# Redesigning a minibinder for a putative enzyme related to lactoylglutathione lyase

The target is a putative enzyme related to lactoylglutathione lyase.

Target sequence, possibly a single domain: MKIIRRITVFDAADVERESSFWAGLLGGTVHRDDDWHSIVVDGEWIMGVQQAPNHVPPQWPDGPQQQQVHLDLHVDDLEAAGRRALEFGGRQLQSVRAPADNPDGDERFAVWASPAGHPFCFGSH

Starting minibinder: GVAFTKIAAFRLGDKVMVAVRKFYEVGPGQYRPETTPFEYPVSDLDRFLADIAPLVDDEELARQRRKFEALAAQ

Here is the predicted structure of the unmutated complex.
């Protein structure tokens, strides 16, 4: 088997809000076609957002469902990344902290949600 | 089986990028999408049409032809 193309697809009830968030956060562009939006970053098609009118946002960490899959975005400045996420409609789920298994190291991370509620992380070191 | 298909397309460089979204009925008025990404050189209208022809009716096929042609002409 050869993988020809790999994109990440998010379900959202509000496709415009979700696609605008990811494009704004990542410095990309949105290509809109009805209830499907494609996101291009640095000339590459990396994401899609498809409408799910009855989408129930993930309730992590406060709900019973475990986190399934998430993006992990390594950045040079976690606080600036958080301000940008807020600007485009994200919500912080966990403040900046060190990993529990290396509390004295330089690594830091924060947990955020997209407008549709999809959890993701910013990381730095 | 597939209840209906939607096709999204946009131009990226010298290619037309396509998402084929097949919708399966899983309850009354409830559908689960299956999305497959494709890409076609802007010159490859014939392969695009051959791939989607089994998925859509003649009216939709004609609409998708015009959309591809418009994207190819950009």
């Amino acid at each position: 088997m050869k993988i020809i193309r790999r994109i990440t697809v998010f379900d959202a009830a509000d496709v415009e809000r979700e696609s605008s968030f990811w494009a704004g956060l990542l410095g990309g562009t949105v290509h809109r076609d009805d209830d499907w939006h494609s996101i291009v970053v640095d000339g590459e098609w990396i994401m899609g957002v498809q409408q799910a009118p009855n989408h129930v946002p993930p309730q992590w960490p406060d709900g019973p469902q475990q986190q399934q899959v998430h993006l992990d975005l390594h950045v040079d400045d976690l606080e600036a990344a958080g301000r940008r996420a807020l600007e485009f409609g994200g919500r912080q789920l966990q403040s900046v902290r060190a990993p529990a298994d290396n509390p004295d190291g330089d690594e830091r991370f924060a947990v955020w949600a997209s407008p549709a509620g999809h959890p993701f992380c910013f990381g730095s070191h | 089986g597939v209840a209906f298909t939607k096709i999204a397309a946009f131009r990226l460089g010298d290619k037309v990028m396509v998402a084929v979204r097949k919708f399966y009925e899983v309850g009354p008025g409830q559908y689960r999408p299956e999305t497959t990404p494709f890409e076609y050189p802007v010159s490859d209208l014939d392969r695009f049409l051959a791939d989607i022809a089994p998925l859509v009716d003649d009216e939709e096929l004609a609409r998708q032809r015009r959309k591809f042609e418009a994207l190819a002409a950009q």

Every structure and outcome here is computed, not measured in an assay.

## Design 1: A9D/F10N

Both replacements sit on the binder's first strand. Ala9 makes a backbone hydrogen bond to target Asp33, while Phe10 rests against target His31, Ser38, Val40 and Trp45.

We'd expect this variant to bind far more weakly than the starting design, which remains the parent sequence, the best so far and the base for new replacements. No reliable bound arrangement emerges. Losing the aromatic ring could be responsible, as could adding a negative charge near target Asp33.

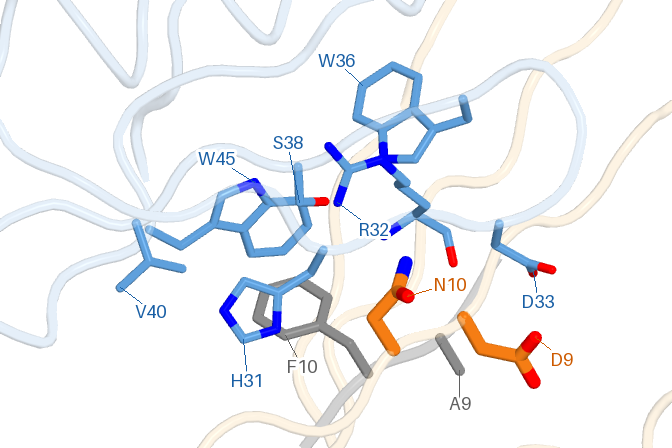
A9D/F10N near target His31, Asp33, Ser38, Val40 and Trp45, with old side chains in gray, new ones in orange and target residues in blue. These views use one predicted model apiece and draw its polar contacts as dashes; some don't hold up in repeat predictions, and the text doesn't count them.

## Design 2: A19I/G29D

Binder Ala19, on the second strand, touches target Trp36 and Trp45. Gly29 lies in a binder loop with no lasting hold on the target.

A19I/G29D is predicted to strengthen binding and becomes the parent sequence. Ile19 meets the same tryptophans, Asp29 stays uninvolved, and binder Pro33 eases away from target Gln50. The larger hydrocarbon side chain probably fills the space beside the rings better, though G29D may also contribute.

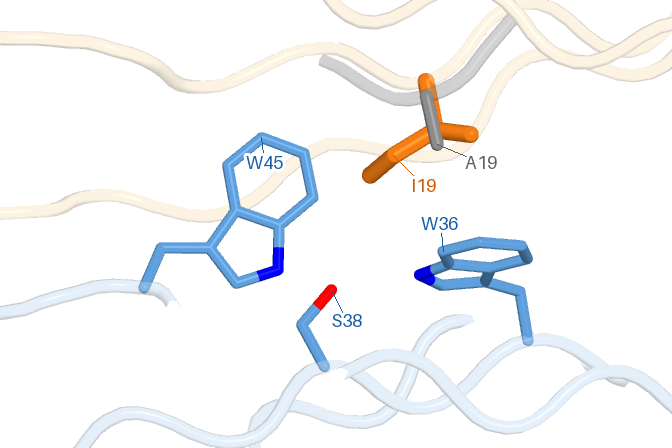
A19I beside target Trp36, Ser38 and Trp45.

## Design 3: A9M/E25P/Q30T

Binder Ala9 bonds to target Asp33 through the backbone. Glu25 and Gln30, on the binder's second and third strands, have no regular target partners.

The binding prediction is essentially no change, so the parent sequence stays. Met9 keeps the hydrogen bond, plausibly because a backbone bond needs no particular side chain, and the other two positions remain outside the interface.

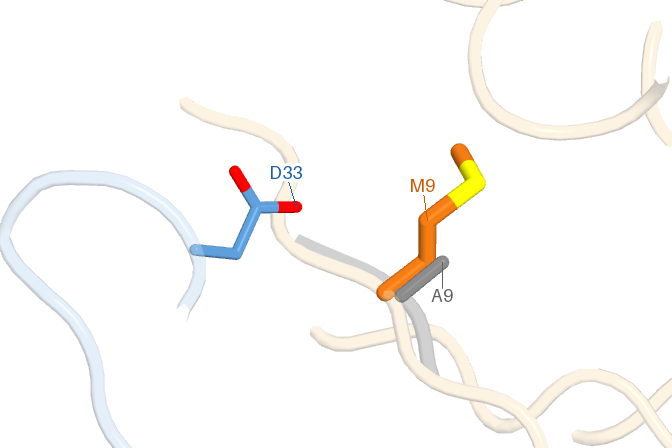
A9M next to target Asp33.

## Design 4: F10M/R11E

Binder Phe10 covers target His31, Ser38, Val40 and Trp45, while its strand neighbor Arg11 only grazes that histidine.

We'd expect much weaker binding than the parent sequence's, and the pair is dropped. The binder cannot be placed with confidence. Flexible methionine may be a poor substitute for a flat ring, but the charge reversal next door could matter too.

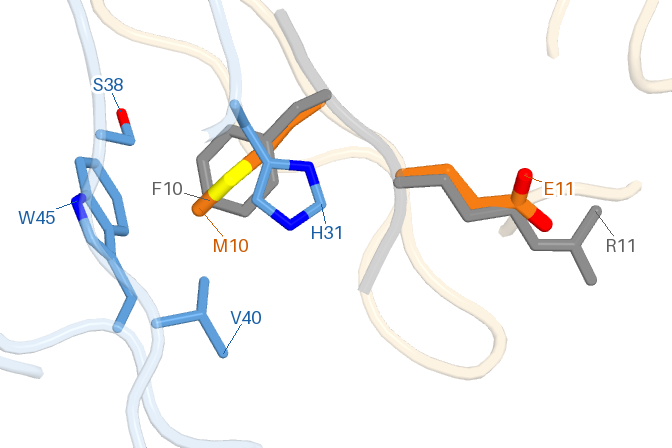
F10M/R11E with target His31, Ser38, Val40 and Trp45.

## Design 5: K6R/F10I/R21I

Binder Lys6 and Arg21, on the first and second strands, both form salt bridges with target Asp35. Arg21 also leans on target Trp36, and binder Phe10 occupies the patch around target Trp45.

These replacements are predicted to weaken binding sharply and are discarded. With no dependable complex to inspect, the likely suspects are the loss of the Phe10 ring and of the Arg21 charge.

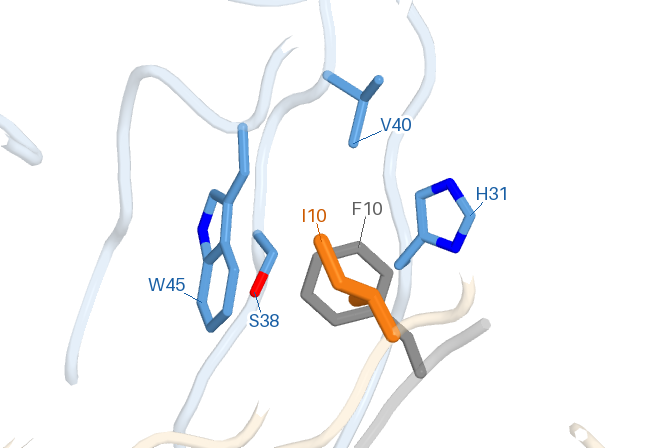
F10I facing target His31, Ser38, Val40 and Trp45.

## Design 6: A9M/Q64R

Binder Ala9 has its backbone bond to target Asp33, whereas Gln64, on the binder's second helix, makes no consistent contact.

The computed call is a gain, making this the parent sequence. Met9 preserves the backbone bond, Arg64 forms a salt bridge with target Asp33, and binder Arg63 gains one with target Asp34. Meanwhile, binder Lys67 loses its bridge to Asp33, and binder Thr35 and Pro37 let go of target Trp36 and Trp45, respectively.

Since A9M appeared in design 3 without evident benefit, the added positive charge beside the target's aspartates is the likelier explanation, although neither replacement is tested alone.

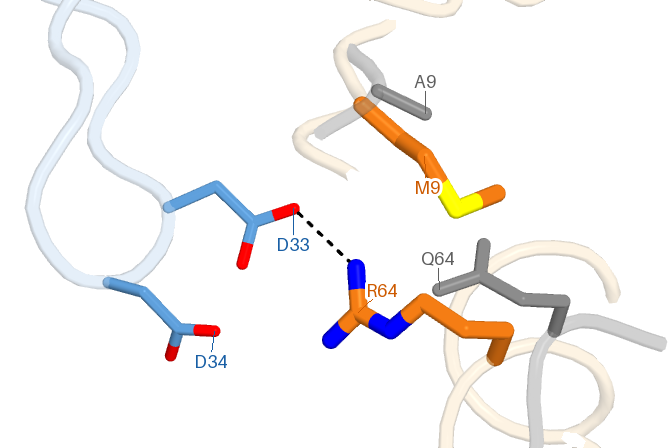
A9M/Q64R near target Asp33 and Asp34.

## Design 7: F10Y/R21V

Binder Phe10 now touches target His31, Ser38 and Trp45. Binder Arg21 still pairs with target Asp35 and lies against Trp36.

Binding is expected to fall far below that of the parent sequence, which is retained. No trustworthy pose is found. Tyrosine's hydroxyl may not fit, but valine also removes a salt-bridging group, so the ring change cannot take the blame alone.

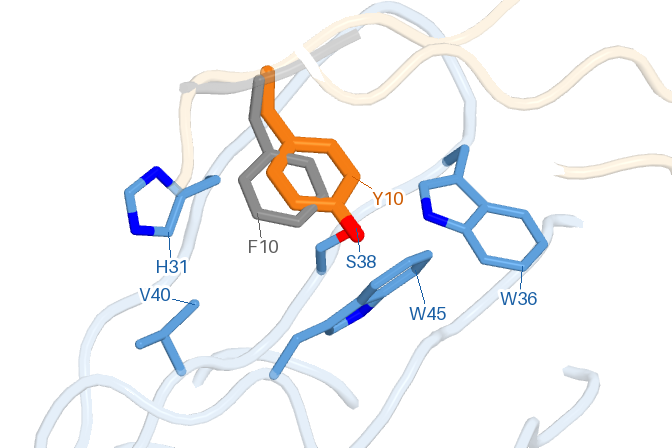
F10Y laid onto the earlier design's pose, with target His31, Trp36, Ser38, Val40 and Trp45.

## Design 8: M9Y/L12F

On the binder's first strand, Met9 holds the backbone bond to target Asp33, and Leu12 nestles against target Val40.

M9Y/L12F greatly weakens modelled binding and is set aside. The binder's placement becomes uncertain. Two bulky rings may crowd a strand that needs to lie close to the target.

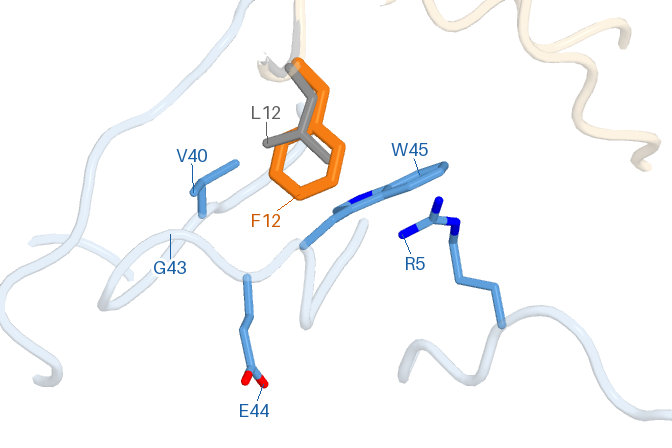
L12F among target Arg5, Val40, Gly43, Glu44 and Trp45.

## Design 9: A8S/R64A

Binder Ala8, on the first strand, tucks against target Asp33 and Trp36. Binder Arg64 pairs with that same aspartate.

The predicted result is a loss of binding, so the parent sequence stands. Ser8 keeps alanine's contacts, but Ala64 loses the salt bridge. New contacts from binder Thr35 to target Trp36, and from binder Pro37 to target Arg5 and Trp45, do not compensate. The missing bridge is a plausible cause, though serine's polarity may also cost something.

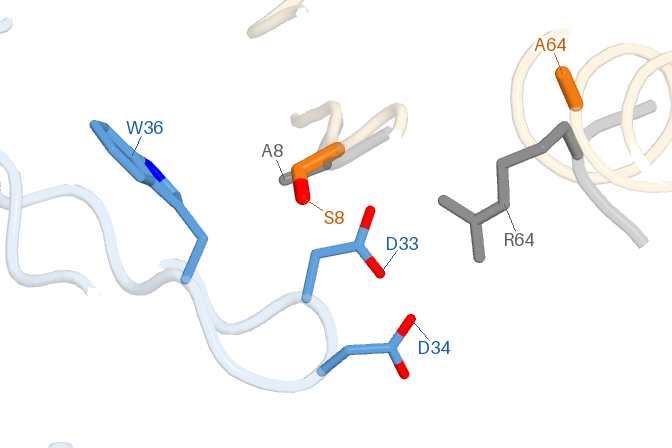
A8S/R64A with target Asp33, Asp34 and Trp36.

## Design 10: F10N/P33T

Binder Phe10 sits against target His31, Ser38 and Trp45, while Pro33, on the binder's third strand, just brushes target Gln50.

We'd expect this variant to bind far less well than the parent sequence, and it goes no further. As in design 1, no convincing complex forms. Their shared replacement suggests that small, polar asparagine cannot stand in for phenylalanine.

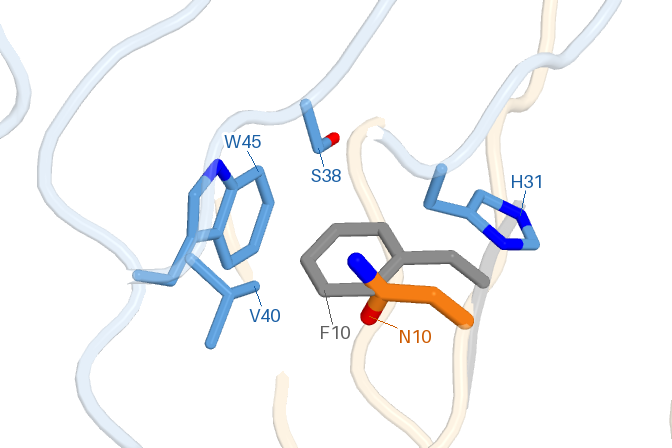
F10N beside target His31, Ser38, Val40 and Trp45.

## Design 11: A8L/E39G

Binder Ala8 fits against target Asp33 and Trp36. Glu39, on the binder's third strand, forms a salt bridge with target Arg5.

A8L/E39G is predicted to weaken binding severely and is not kept. The pose is unresolved. Leucine may be too large for alanine's niche, while glycine removes a charge and could loosen the strand.

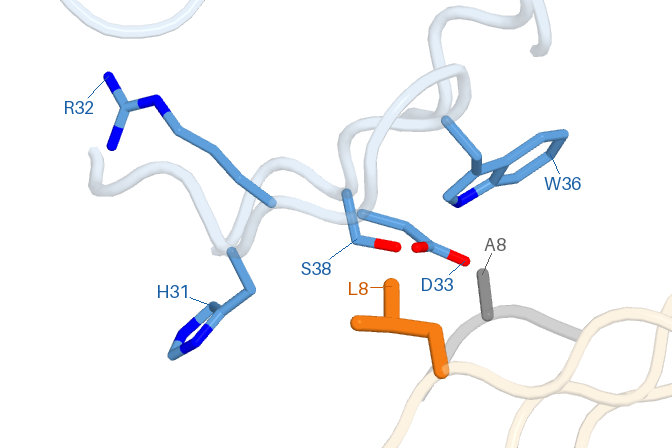
A8L among target His31, Arg32, Asp33, Trp36 and Ser38.

## Design 12: K6G/A8L

Binder Lys6 pairs with target Asp35, close to where binder Ala8 meets target Asp33 and Trp36.

The computed call is a large loss, leaving the parent sequence in place. Again, the binder finds no clear seat. A second setback with Leu8 supports the crowding idea, but both designs also delete a salt-bridging residue.

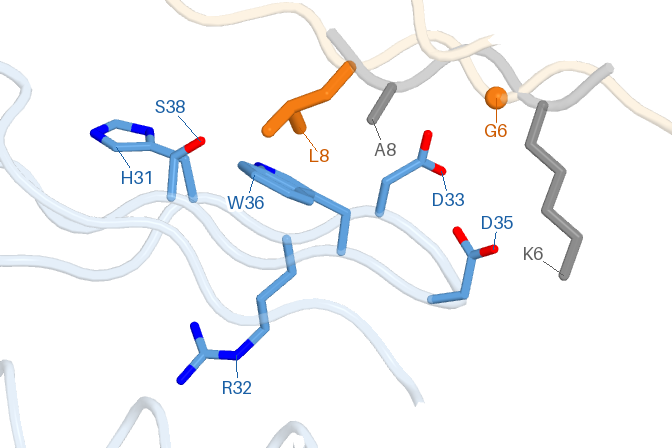
K6G/A8L near target Asp33, Asp35 and Trp36.

## Design 13: M9V/F10I/R11K

These positions run consecutively along the binder's first strand. Met9 bonds to target Asp33, Phe10 contacts target His31, Ser38 and Trp45, and Arg11 skims the same histidine.

We'd expect far weaker binding than the parent sequence's, so none is carried forward. The modelled complex is too uncertain to read. As in design 5, branched isoleucine may fail to reproduce phenylalanine's broad face, though its neighbors change too.

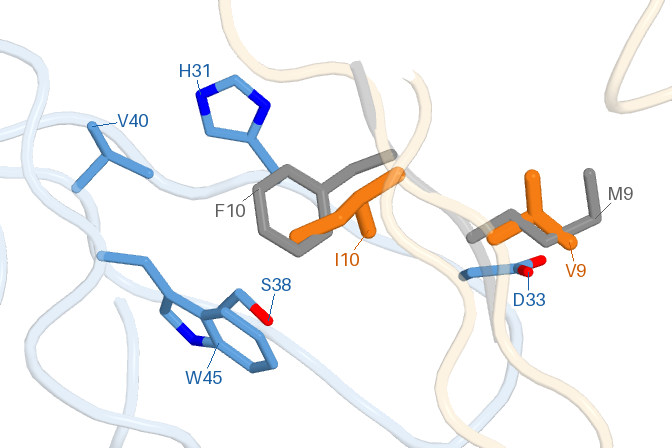
M9V/F10I with target His31, Asp33, Ser38, Val40 and Trp45.

## Design 14: P33Y/K67I

Binder Pro33 makes only glancing contact with target Gln50, as does Lys67, on the binder's second helix, with target Arg32 and Asp33.

P33Y/K67I greatly weakens predicted binding and is dropped. Tyr33 hydrogen-bonds to target Asp11 and rests on Gln50, while Ile67 has no stable partner. Binder Arg21 leaves target Trp36 for Gln50 and the Gln51 backbone, and binder Lys6 loses its bridge to target Asp35. The new contacts may come at the expense of more valuable ones, and removing a positive charge near the target's aspartates could add to the cost.

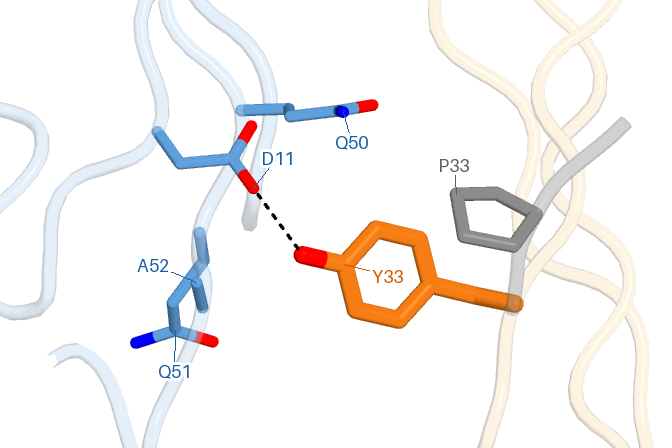
P33Y beside target Asp11, Gln50, Gln51 and Ala52.

## Design 15: I19A/R63K/R64Q

Binder Ile19 touches target Trp36 and Trp45, while binder Arg63 and Arg64 pair with target Asp34 and Asp33, respectively.

The binding prediction is a loss, and the parent sequence holds. Ala19 still reaches both tryptophans, but both helix salt bridges disappear, even though lysine remains positive. Binder Met17, Pro33 and Thr35 pick up target Arg5, Gln50 and Trp36, respectively. Thinner packing, lost charge pairs or both could explain the decline.

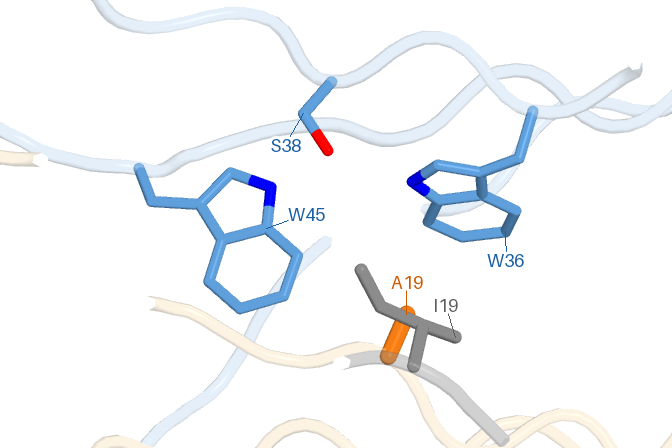
I19A facing target Trp36, Ser38 and Trp45.

## Design 16: M9H/M17E/R21K

Binder Met9 bonds to target Asp33. On the binder's second strand, Met17 touches target Trp45, and Arg21 engages target Asp35 and Trp36.

Expected binding is much weaker than the parent sequence's, so the design is set aside. His9 keeps the backbone bond, and Glu17 stays on Trp45 while pairing with target Arg5. Binder Arg64 and Lys67 add bridges to target Asp34 and Asp33, respectively. Lys21, however, trades both of arginine's partners for a hydrogen bond to target Gln50. That trade, or a carboxylate against tryptophan, may outweigh the added salt bridges.

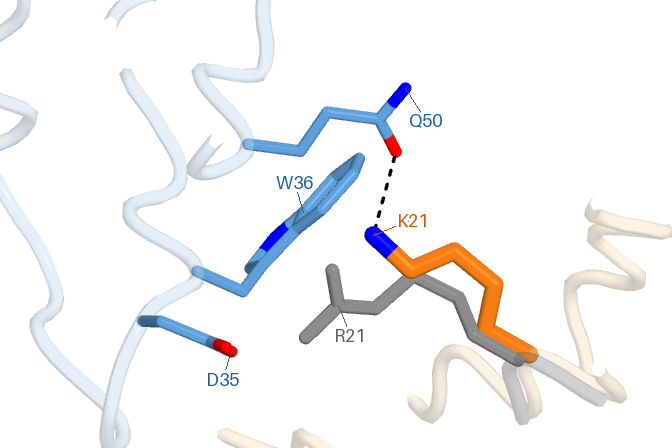
R21K with target Asp35, Trp36 and Gln50.

## Design 17: T35I/P37L/V56I

Thr35 and Pro37 lie on the binder's third strand and Val56 in one of its loops. None consistently touches the target in the parent sequence.

T35I/P37L/V56I is predicted to strengthen binding and is kept. Ile35 meets target Val9 and Trp36, Leu37 meets target Ile7 and Trp45, and binder Arg21 adds contact with target Gln50. Ile56 stays out of the interface. A wider hydrophobic contact area is the likely reason, although the three contributions cannot be separated.

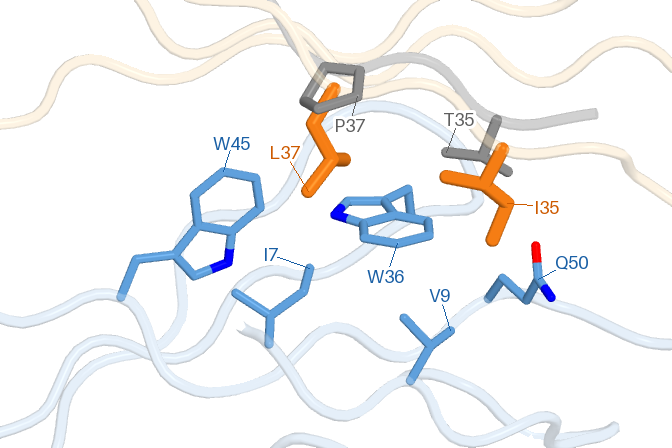
T35I/P37L against target Ile7, Val9, Trp36, Trp45 and Gln50.

## The final design: A9M/A19I/G29D/T35I/P37L/V56I/Q64R

Design 17 is the best overall, with a confidently modelled interface and far stronger predicted binding than the starting minibinder.

Final sequence: GVAFTKIAMFRLGDKVMVIVRKFYEVGPDQYRPEITLFEYPVSDLDRFLADIAPLIDDEELARRRRKFEALAAQ

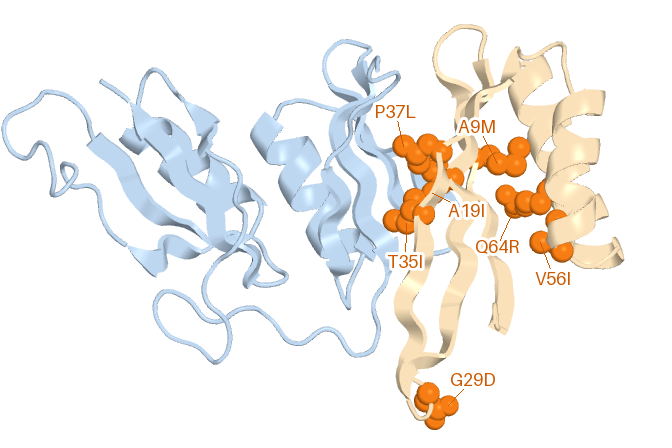
The whole final complex, with the target in pale blue, the binder in pale orange and side chains that differ from the start as orange spheres.

## What this target wants from a binder

The predictions favor hydrophobic coverage of target Trp36 and Trp45. Binder Met17, Ile19, Ile35 and Leu37 supply it, with the last two extending to target Val9 and Ile7. On the binder's first strand, they favor a small residue at 8, phenylalanine at 10 and leucine at 12. Position 9 bonds through its backbone and accepts alanine or methionine.

Around this core, the predictions favor complementary charges: binder Lys6 and Arg21 for target Asp35, binder Arg63 and Arg64 for target Asp34 and Asp33, and binder Glu39 for target Arg5. Binder Glu60 sits near the like-charged target Asp34, a possible repulsion that remains untested.

The changes to avoid are replacing binder Phe10 or Arg21, putting leucine at position 8, and stripping arginines from the second helix. Each accompanies weaker predicted binding whenever it appears, though always alongside other replacements. New contacts seem most useful when they leave the grip on the target's tryptophans and aspartates intact.